# Fitting a minibinder to a Caulobacter IclR-type protein

The target is an IclR-type helix-turn-helix domain-containing protein from Caulobacter, possibly just one domain of it.

Target sequence: MDVRSTLARHHLDVGADYVLRSAGLLSSVFDGDILRGLVFLTALRLSEHAPQDACGERPVRLTAIARSLGLPIETTRRHLLKLQRDGFTLRAAGGGVIARIPERPDIAEAMAANSANLARLSATLELAPAG

Starting binder, an 84-residue minibinder: DSSEKISPEEFKDIMKSYREFLDELLEILEEGVEKGLSEKEVMKKVSKKASKFYKKYPKHGSFIKILIKFSIGLAAAIYKKLRR

The two are predicted to dock like this:
Amino acid sequence: MDVRSTLARHHLDVGADYVLRSAGLLSSVFDGDILRGLVFLTALRLSEHAPQDACGERPVRLTAIARSLGLPIETTRRHLLKLQRDGFTLRAAGGGVIARIPERPDIAEAMAANSANLARLSATLELAPAG
Amino acid sequence: DSSEKISPEEFKDIMKSYREFLDELLEILEEGVEKGLSEKEVMKKVSKKASKFYKKYPKHGSFIKILIKFSIGLAAAIYKKLRR
């Protein structure tokens, strides 16, 4: 097996490990509804770059969330409704979704664990075989 | 809505199948490197394996599609580097 095949195996293994660990954390926080967790995280990520509205909020459009995940709009809407009921999102006055991180110890623990997962991924990718 | 939840047992099974799918992708990438196949030829084989994985879990298709999209993107990026 040449060096190129060894590198492919390494990258796939590291990527798979990150995906498996992150999916497990989402399953734990969202009681097995991993897709709802991904909708929430996508809303959070998009909101960090969204323009502020008149109220100082950074609302995100439902269609942007759906497009980012490659999900049907109706599926995304159903998840957003449940997230709203559970306190993860709010509806903006002018329309759109505002993501909020609930003050819950299990979520804080999951975010810390995922940061560790990301650090392992980054360290592995920075440690190229020569480095 | 509860029909979209993944039970602990289902999650374990899906993740086992996902690892098997990635092992098959690795074999395809390794064969492609060895035989000098084009990215197009390799990704066609990857897509066939992805279709089989997708069909195993019709109840959770949206989640499986996300896993597949990530995996195909990763495989394509890796293969592009390996051909250089």

The site runs along a target helix bearing A8, L12, A16, V19 and L20, across a loop at D31 to D33, and onto I34, L35 and L38. The binder meets it with its N-terminal loop and helices 1 and 3.

Every structure and outcome here is computed, with no binding measurement behind it. Mutations always name binder residues, and each round is compared with the parent, the best design so far.

## 1. L26I/L82M

Q: L26, in helix 1, rests against target A8, R9 and L12, and L82, in helix 3, against target R4. Would L26I/L82M help or hurt?

A: Neither, really, by prediction, so the parent stays. I26 loses target A8, while M82 reaches it and makes a backbone hydrogen bond to target R4. Loss and gain may cancel.

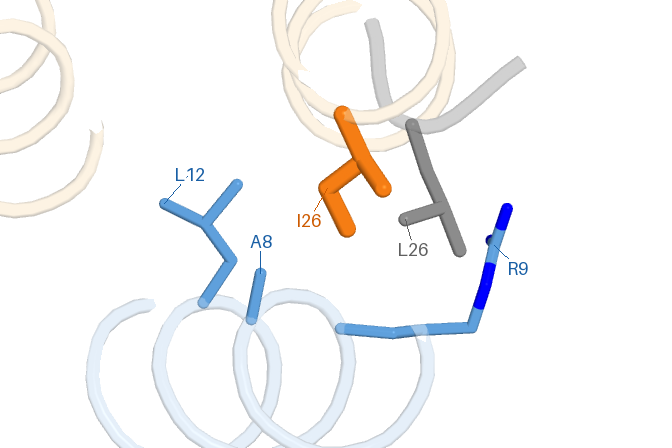
L26I beside target A8, R9 and L12, with the old side chain gray, the new one orange and target residues blue. Each close-up shows one of several predicted models, with close polar atoms joined by dashes; the description keeps to bonds found in a majority of the models.

## 2. E4Q/I6S

Q: In the loop, E4 forms a salt bridge with target R78 and a hydrogen bond to H79, though it lies near the like-charged D33. I6 bonds backbone to backbone with target G32. What does E4Q/I6S do to binding?

A: Predicted binding is reduced, and the variant has no reliable placement on the target. Removing a charge and a hydrophobic side chain may loosen the loop.

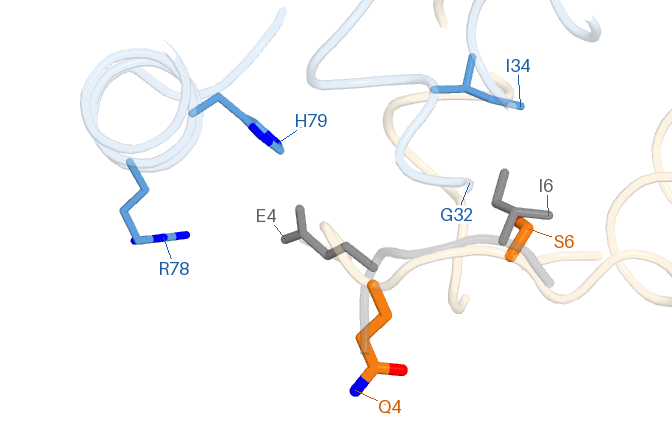
E4Q/I6S with target G32, I34, R78 and H79.

## 3. D1Q/K5A/L74I

Q: D1 grazes target R78 and K82. K5 pairs with target D31 and lies along G32 and D33, while L74, in helix 3, meets target L12. Can you tell me whether D1Q/K5A/L74I improves affinity?

A: No, predicted affinity drops, and the binding position is uncertain. Alanine cannot keep the salt bridge, a plausible cost, though the other mutations may contribute.

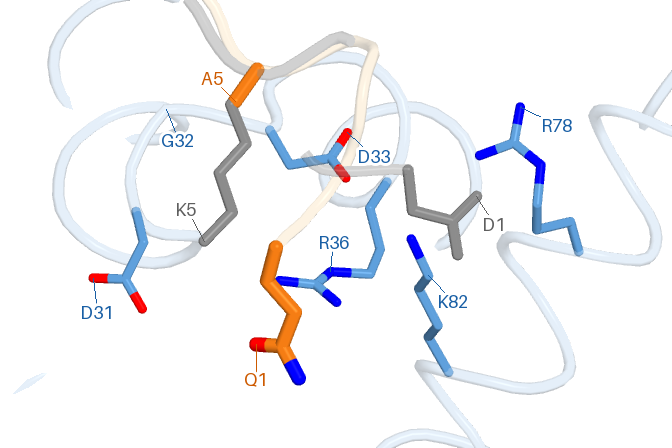
K5A and D1Q with target D31, G32, D33, R36, R78 and K82.

## 4. I6T/R19L

Q: I6 holds target G32 through its backbone, and R19, in helix 1, only brushes target L20. Does I6T/R19L help or hurt?

A: It is predicted to hurt, again leaving no trustworthy pose. Both polar replacements at position 6 have fared poorly, hinting that it prefers a hydrophobic residue, though neither comes alone.

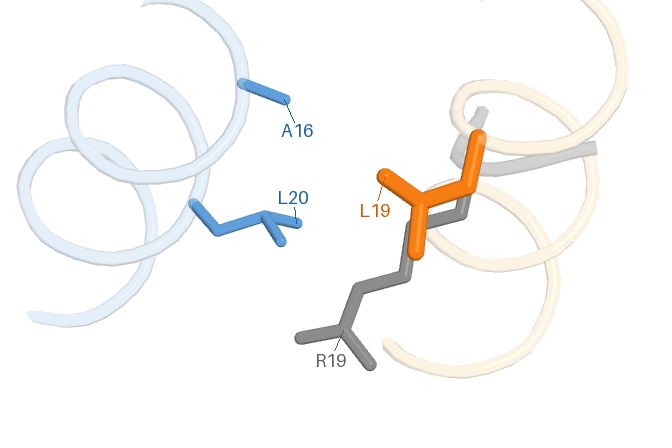
R19L near target A16 and L20.

## 5. F11Y/Y18R/L22F

Q: Along helix 1, F11 covers target A23, G24 and I34, Y18 meets target V19, and L22 meets target A16. How would you sum up F11Y/Y18R/L22F?

A: Greatly reduced binding is predicted, with no dependable pose. A hydroxyl, a charge and extra bulk arrive together on a nonpolar surface, and any could be responsible.

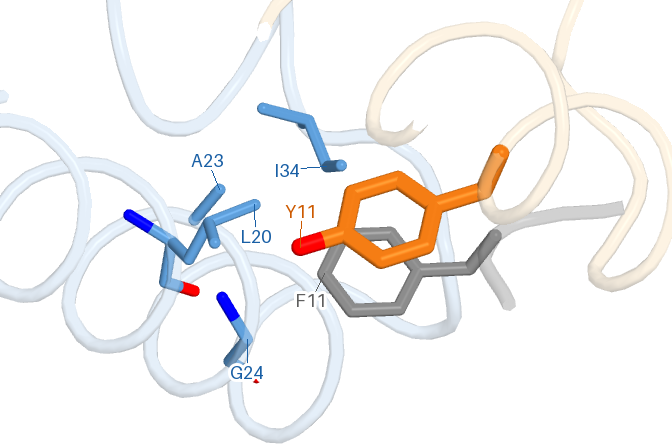
F11Y with target L20, A23, G24 and I34.

## 6. I6V/L22M/K81Q

Q: I6 bonds to target G32, L22 touches target A16, and K81, in helix 3, has no lasting contact. Does I6V/L22M/K81Q improve affinity?

A: Yes, predicted affinity improves greatly, and this becomes the parent. V6 keeps the backbone bond and adds target I34, M22 spans target L12 and A16, and Q81 skims target H11. Binder Y18 also gains target A16, and binder R19 forms a salt bridge with target D17. A smaller loop residue and a flexible methionine may let helix 1 seat better.

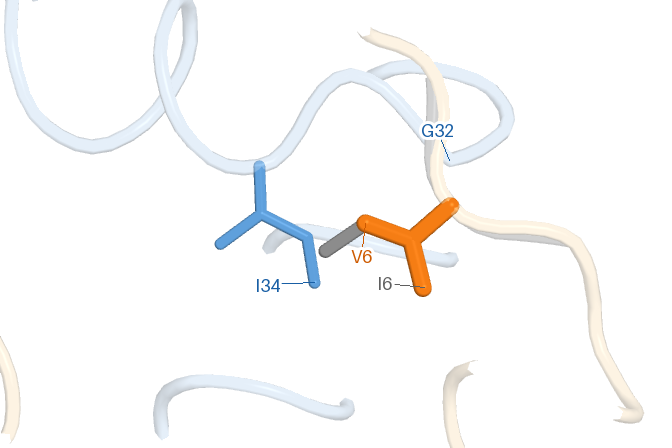
I6V beside target G32 and I34.

## 7. E4K/R19Y

Q: E4 engages target R78 and H79 near D33, and R19 now pairs with target D17. Would E4K/R19Y help or hurt?

A: It hurts badly in the prediction. K4 merely grazes target G32, and Y19 lies against target A16 and L20. Binder F70 loses target Y18, and binder D23 comes near the like-charged target D13. The new nonpolar contacts apparently cannot repay the lost salt bridges.

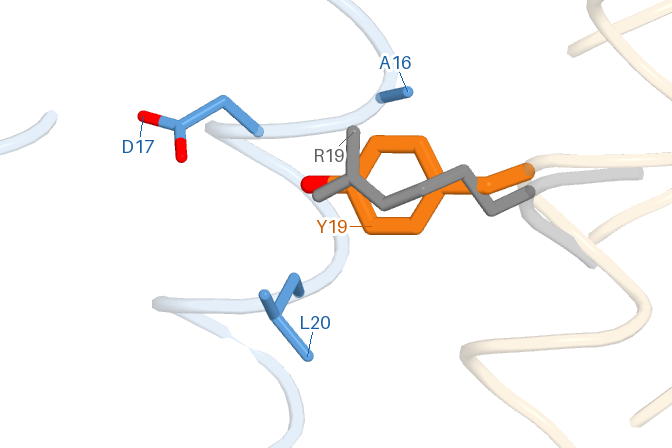
R19Y with target A16, D17 and L20.

## 8. Y18F/I78M

Q: Y18 lies over target A16 and V19, and I78, in helix 3, over target A8, H11 and L12. What follows from Y18F/I78M?

A: Binding is expected to weaken. Both positions keep their partners, F18 adds target L20, and binder R84 gains a backbone bond to target R4. But binder R19 loses target D17, and binder E30 loses target S5, so the cost may be indirect.

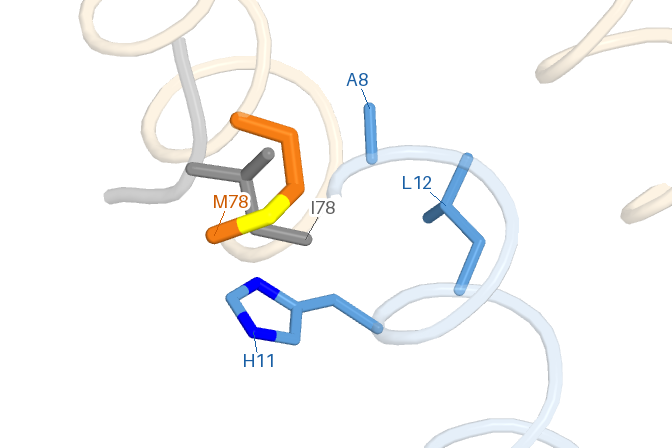
I78M against target A8, H11 and L12.

## 9. E30D/I78V/L82K

Q: E30, in helix 1, touches and hydrogen-bonds to target S5. I78 covers target A8, H11 and L12, and L82 meets target R4 and L7, with a backbone bond to R4. Is affinity higher with E30D/I78V/L82K?

A: No, computed affinity falls. D30 keeps only the hydrogen bond, and V78 no longer reaches target L12. K82 bonds to the backbone of target R4 and touches A8, but leaves L7. Thinner packing is a likely reason.

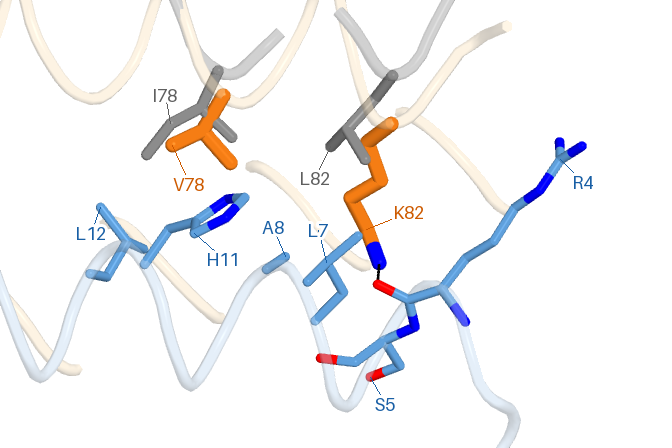
L82K and I78V with target R4, S5, L7, A8, H11 and L12.

## 10. R19N/L82M

Q: R19 pairs with target D17, and L82 sits against target R4 and L7. Does R19N/L82M help or hurt?

A: The prediction is that it hurts. N19 only skims target A16 and L20. M82 keeps the backbone bond to target R4 but shifts to A8, and binder E30 loses its bond to target S5. The missing salt bridge is the natural suspect, since asparagine is short and uncharged.

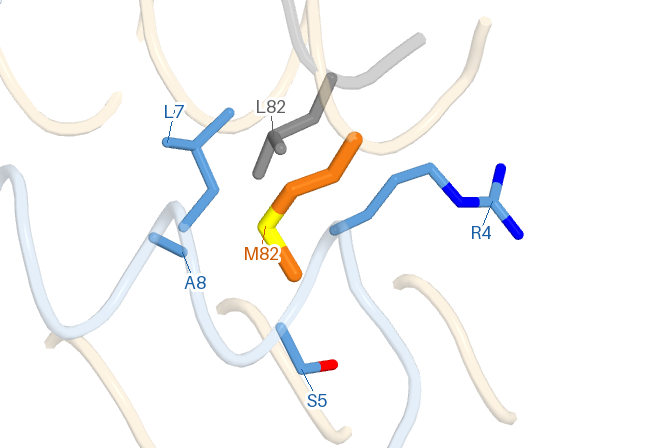
L82M with target R4, S5, L7 and A8.

## 11. V6I/M22L

Q: V6 contacts target G32 and I34, and M22 spans target L12 and A16. What is the consequence of V6I/M22L?

A: Predicted binding is sharply reduced. I6 loses target I34 and L22 loses target L12. The contacts from binder Y18 to target A16 and binder R19 to target D17 vanish too. Since Q81 remains, the gain in round 6 appears to need V6, M22 or both.

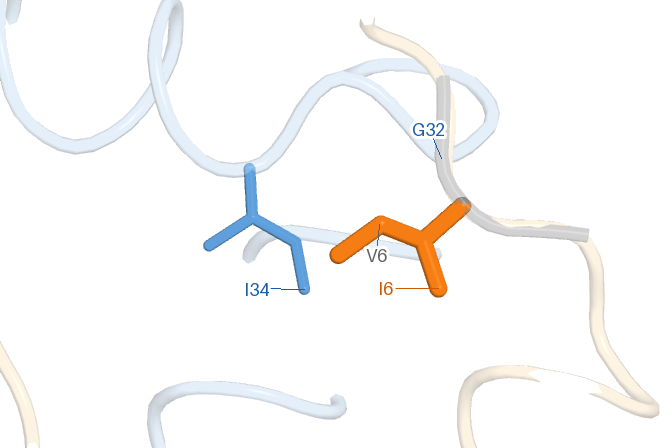
V6I beside target G32 and I34.

## 12. L26F/L82M

Q: L26 rests on target A8, R9 and L12, and L82 on target R4 and L7. Would you expect L26F/L82M to improve affinity?

A: Yes, modelled affinity improves, giving a new parent. F26 keeps those neighbours and adds target S5, while M82 touches just target A8. Binder E30 lets go of target S5, and binder D23 gains a salt bridge with target R9, despite nearing D13. L82M brings no net gain in rounds 1 and 10, so the broad ring is the likelier contributor, though it is never tested alone.

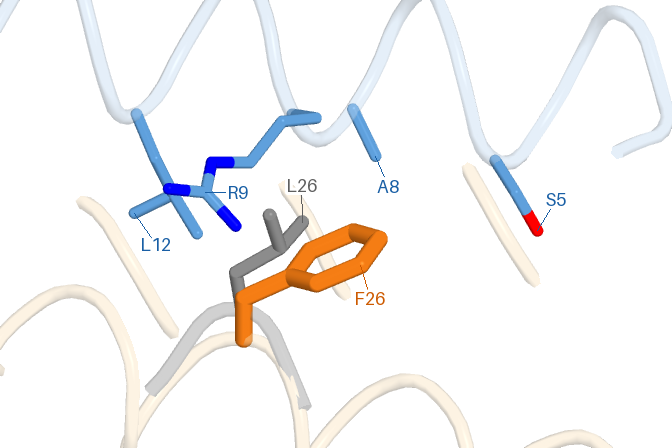
L26F over target S5, A8, R9 and L12.

## 13. M15Q/S62Y

Q: M15, in helix 1, touches target L20, and S62, in helix 3, touches target L35. Would M15Q/S62Y help or hurt?

A: It is predicted to help, and is carried forward. Q15 retains target L20, while Y62 reaches beyond target L35 to L71 and P72. Binder Y18, F26 and F63 also pick up target L20, M1 and A23, respectively. Tyrosine plausibly covers nonpolar surface that serine cannot reach, but the two mutations' shares are unknown.

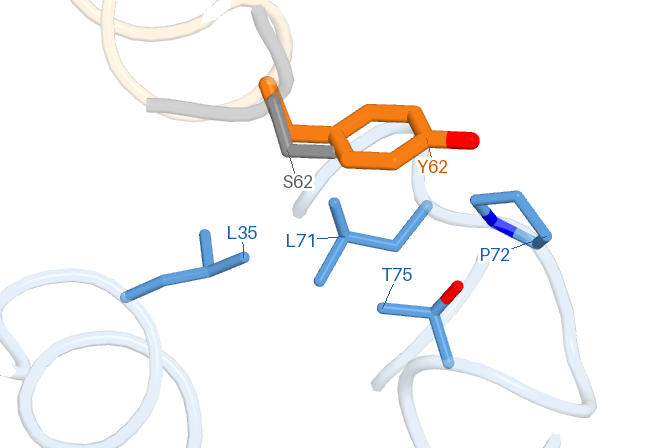
S62Y with target L35, L71, P72 and T75.

## 14. R19I/E30R/F70N

Q: R19 pairs with target D17 and touches L20, and E30 grazes target M1 and S5. F70, in helix 3, covers target G15, Y18 and V19. How does R19I/E30R/F70N affect binding?

A: Weaker binding is predicted. I19 keeps only target L20, neither R30 nor N70 holds a contact, and binder L67 loses target V19. Giving up both a salt bridge and an aromatic contact probably explains it.

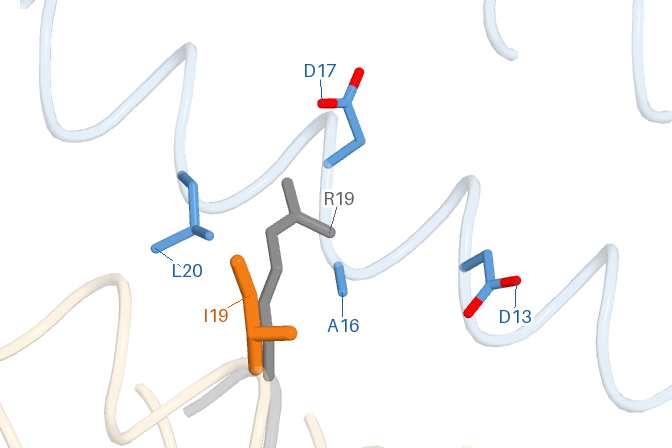
R19I with target D13, A16, D17 and L20.

## 15. F26R/F70M

Q: F26 spreads over target M1, S5, A8, R9 and L12, and F70 over target G15, Y18 and V19. Does F26R/F70M raise affinity?

A: No, predicted affinity declines. R26 retains only target R9 and L12, putting its positive charge beside another, and M70 scarcely reaches target V19. Binder D23 loses target R9, and binder L67 loses target V19. Flexible chains seem poor substitutes for these rings.

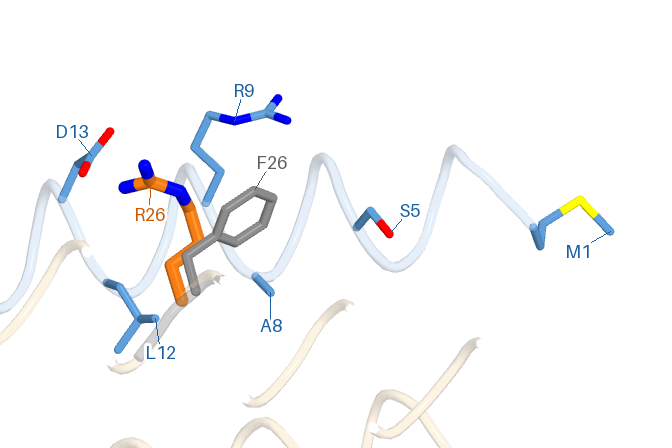
F26R with target M1, S5, A8, R9, L12 and D13.

## 16. Y18N/I66L/L74F

Q: Y18 covers target A16, V19 and L20. In helix 3, I66 meets target L38 and L74 meets target L12. Will Y18N/I66L/L74F help or hurt?

A: It hurts greatly, by prediction. N18 keeps only target L20, and L66 just brushes target L38 and L69. F74 adds target H11 and G15, yet binder R19, F26 and F70 each lose some contact. The small polar residue probably leaves a gap, and the new ring may push its neighbours away.

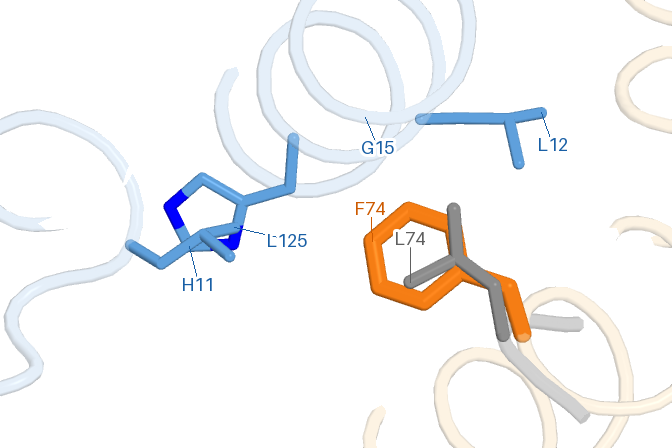
L74F with target H11, L12, G15 and L125.

## What this target wants

The best design comes from round 13 and carries I6V/M15Q/L22M/L26F/S62Y/K81Q/L82M. Its predicted binding is far better than the start's, with a confidently modelled interface.

Final sequence: DSSEKVSPEEFKDIQKSYREFMDELFEILEEGVEKGLSEKEVMKKVSKKASKFYKKYPKHGYFIKILIKFSIGLAAAIYKQMRR

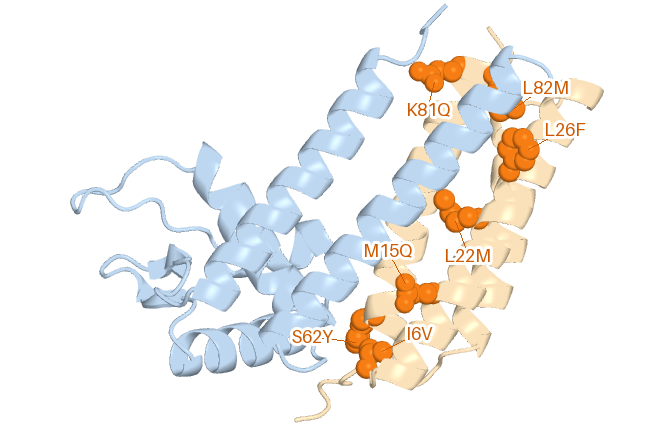
The final complex, with the target pale blue, the binder pale orange and side chains that differ from the start as orange spheres.

The predictions favor broad hydrophobic coverage of the target helix from A8 to G24. On the binder, that means aromatic rings at 11, 18, 26 and 70, flexible methionine at 22, and aliphatic L74 and I78. Beyond that helix, they favor a small hydrophobic V6 by target G32 and I34, I66 against target L38, and tyrosine at 62 reaching target L71 and P72.

Around this core, the favored design pairs binder K5 with target D31, binder R19 with target D17, and binder D23 with target R9. Binder position 15 tolerates glutamine, and 82 accepts leucine or methionine.

Because mutations come in groups, the warnings are inferences. The predictions argue against polar residues at binder positions 6, 18 and 70, a positive charge at 26 beside target R9, and removing the charges of binder E4, K5 or R19.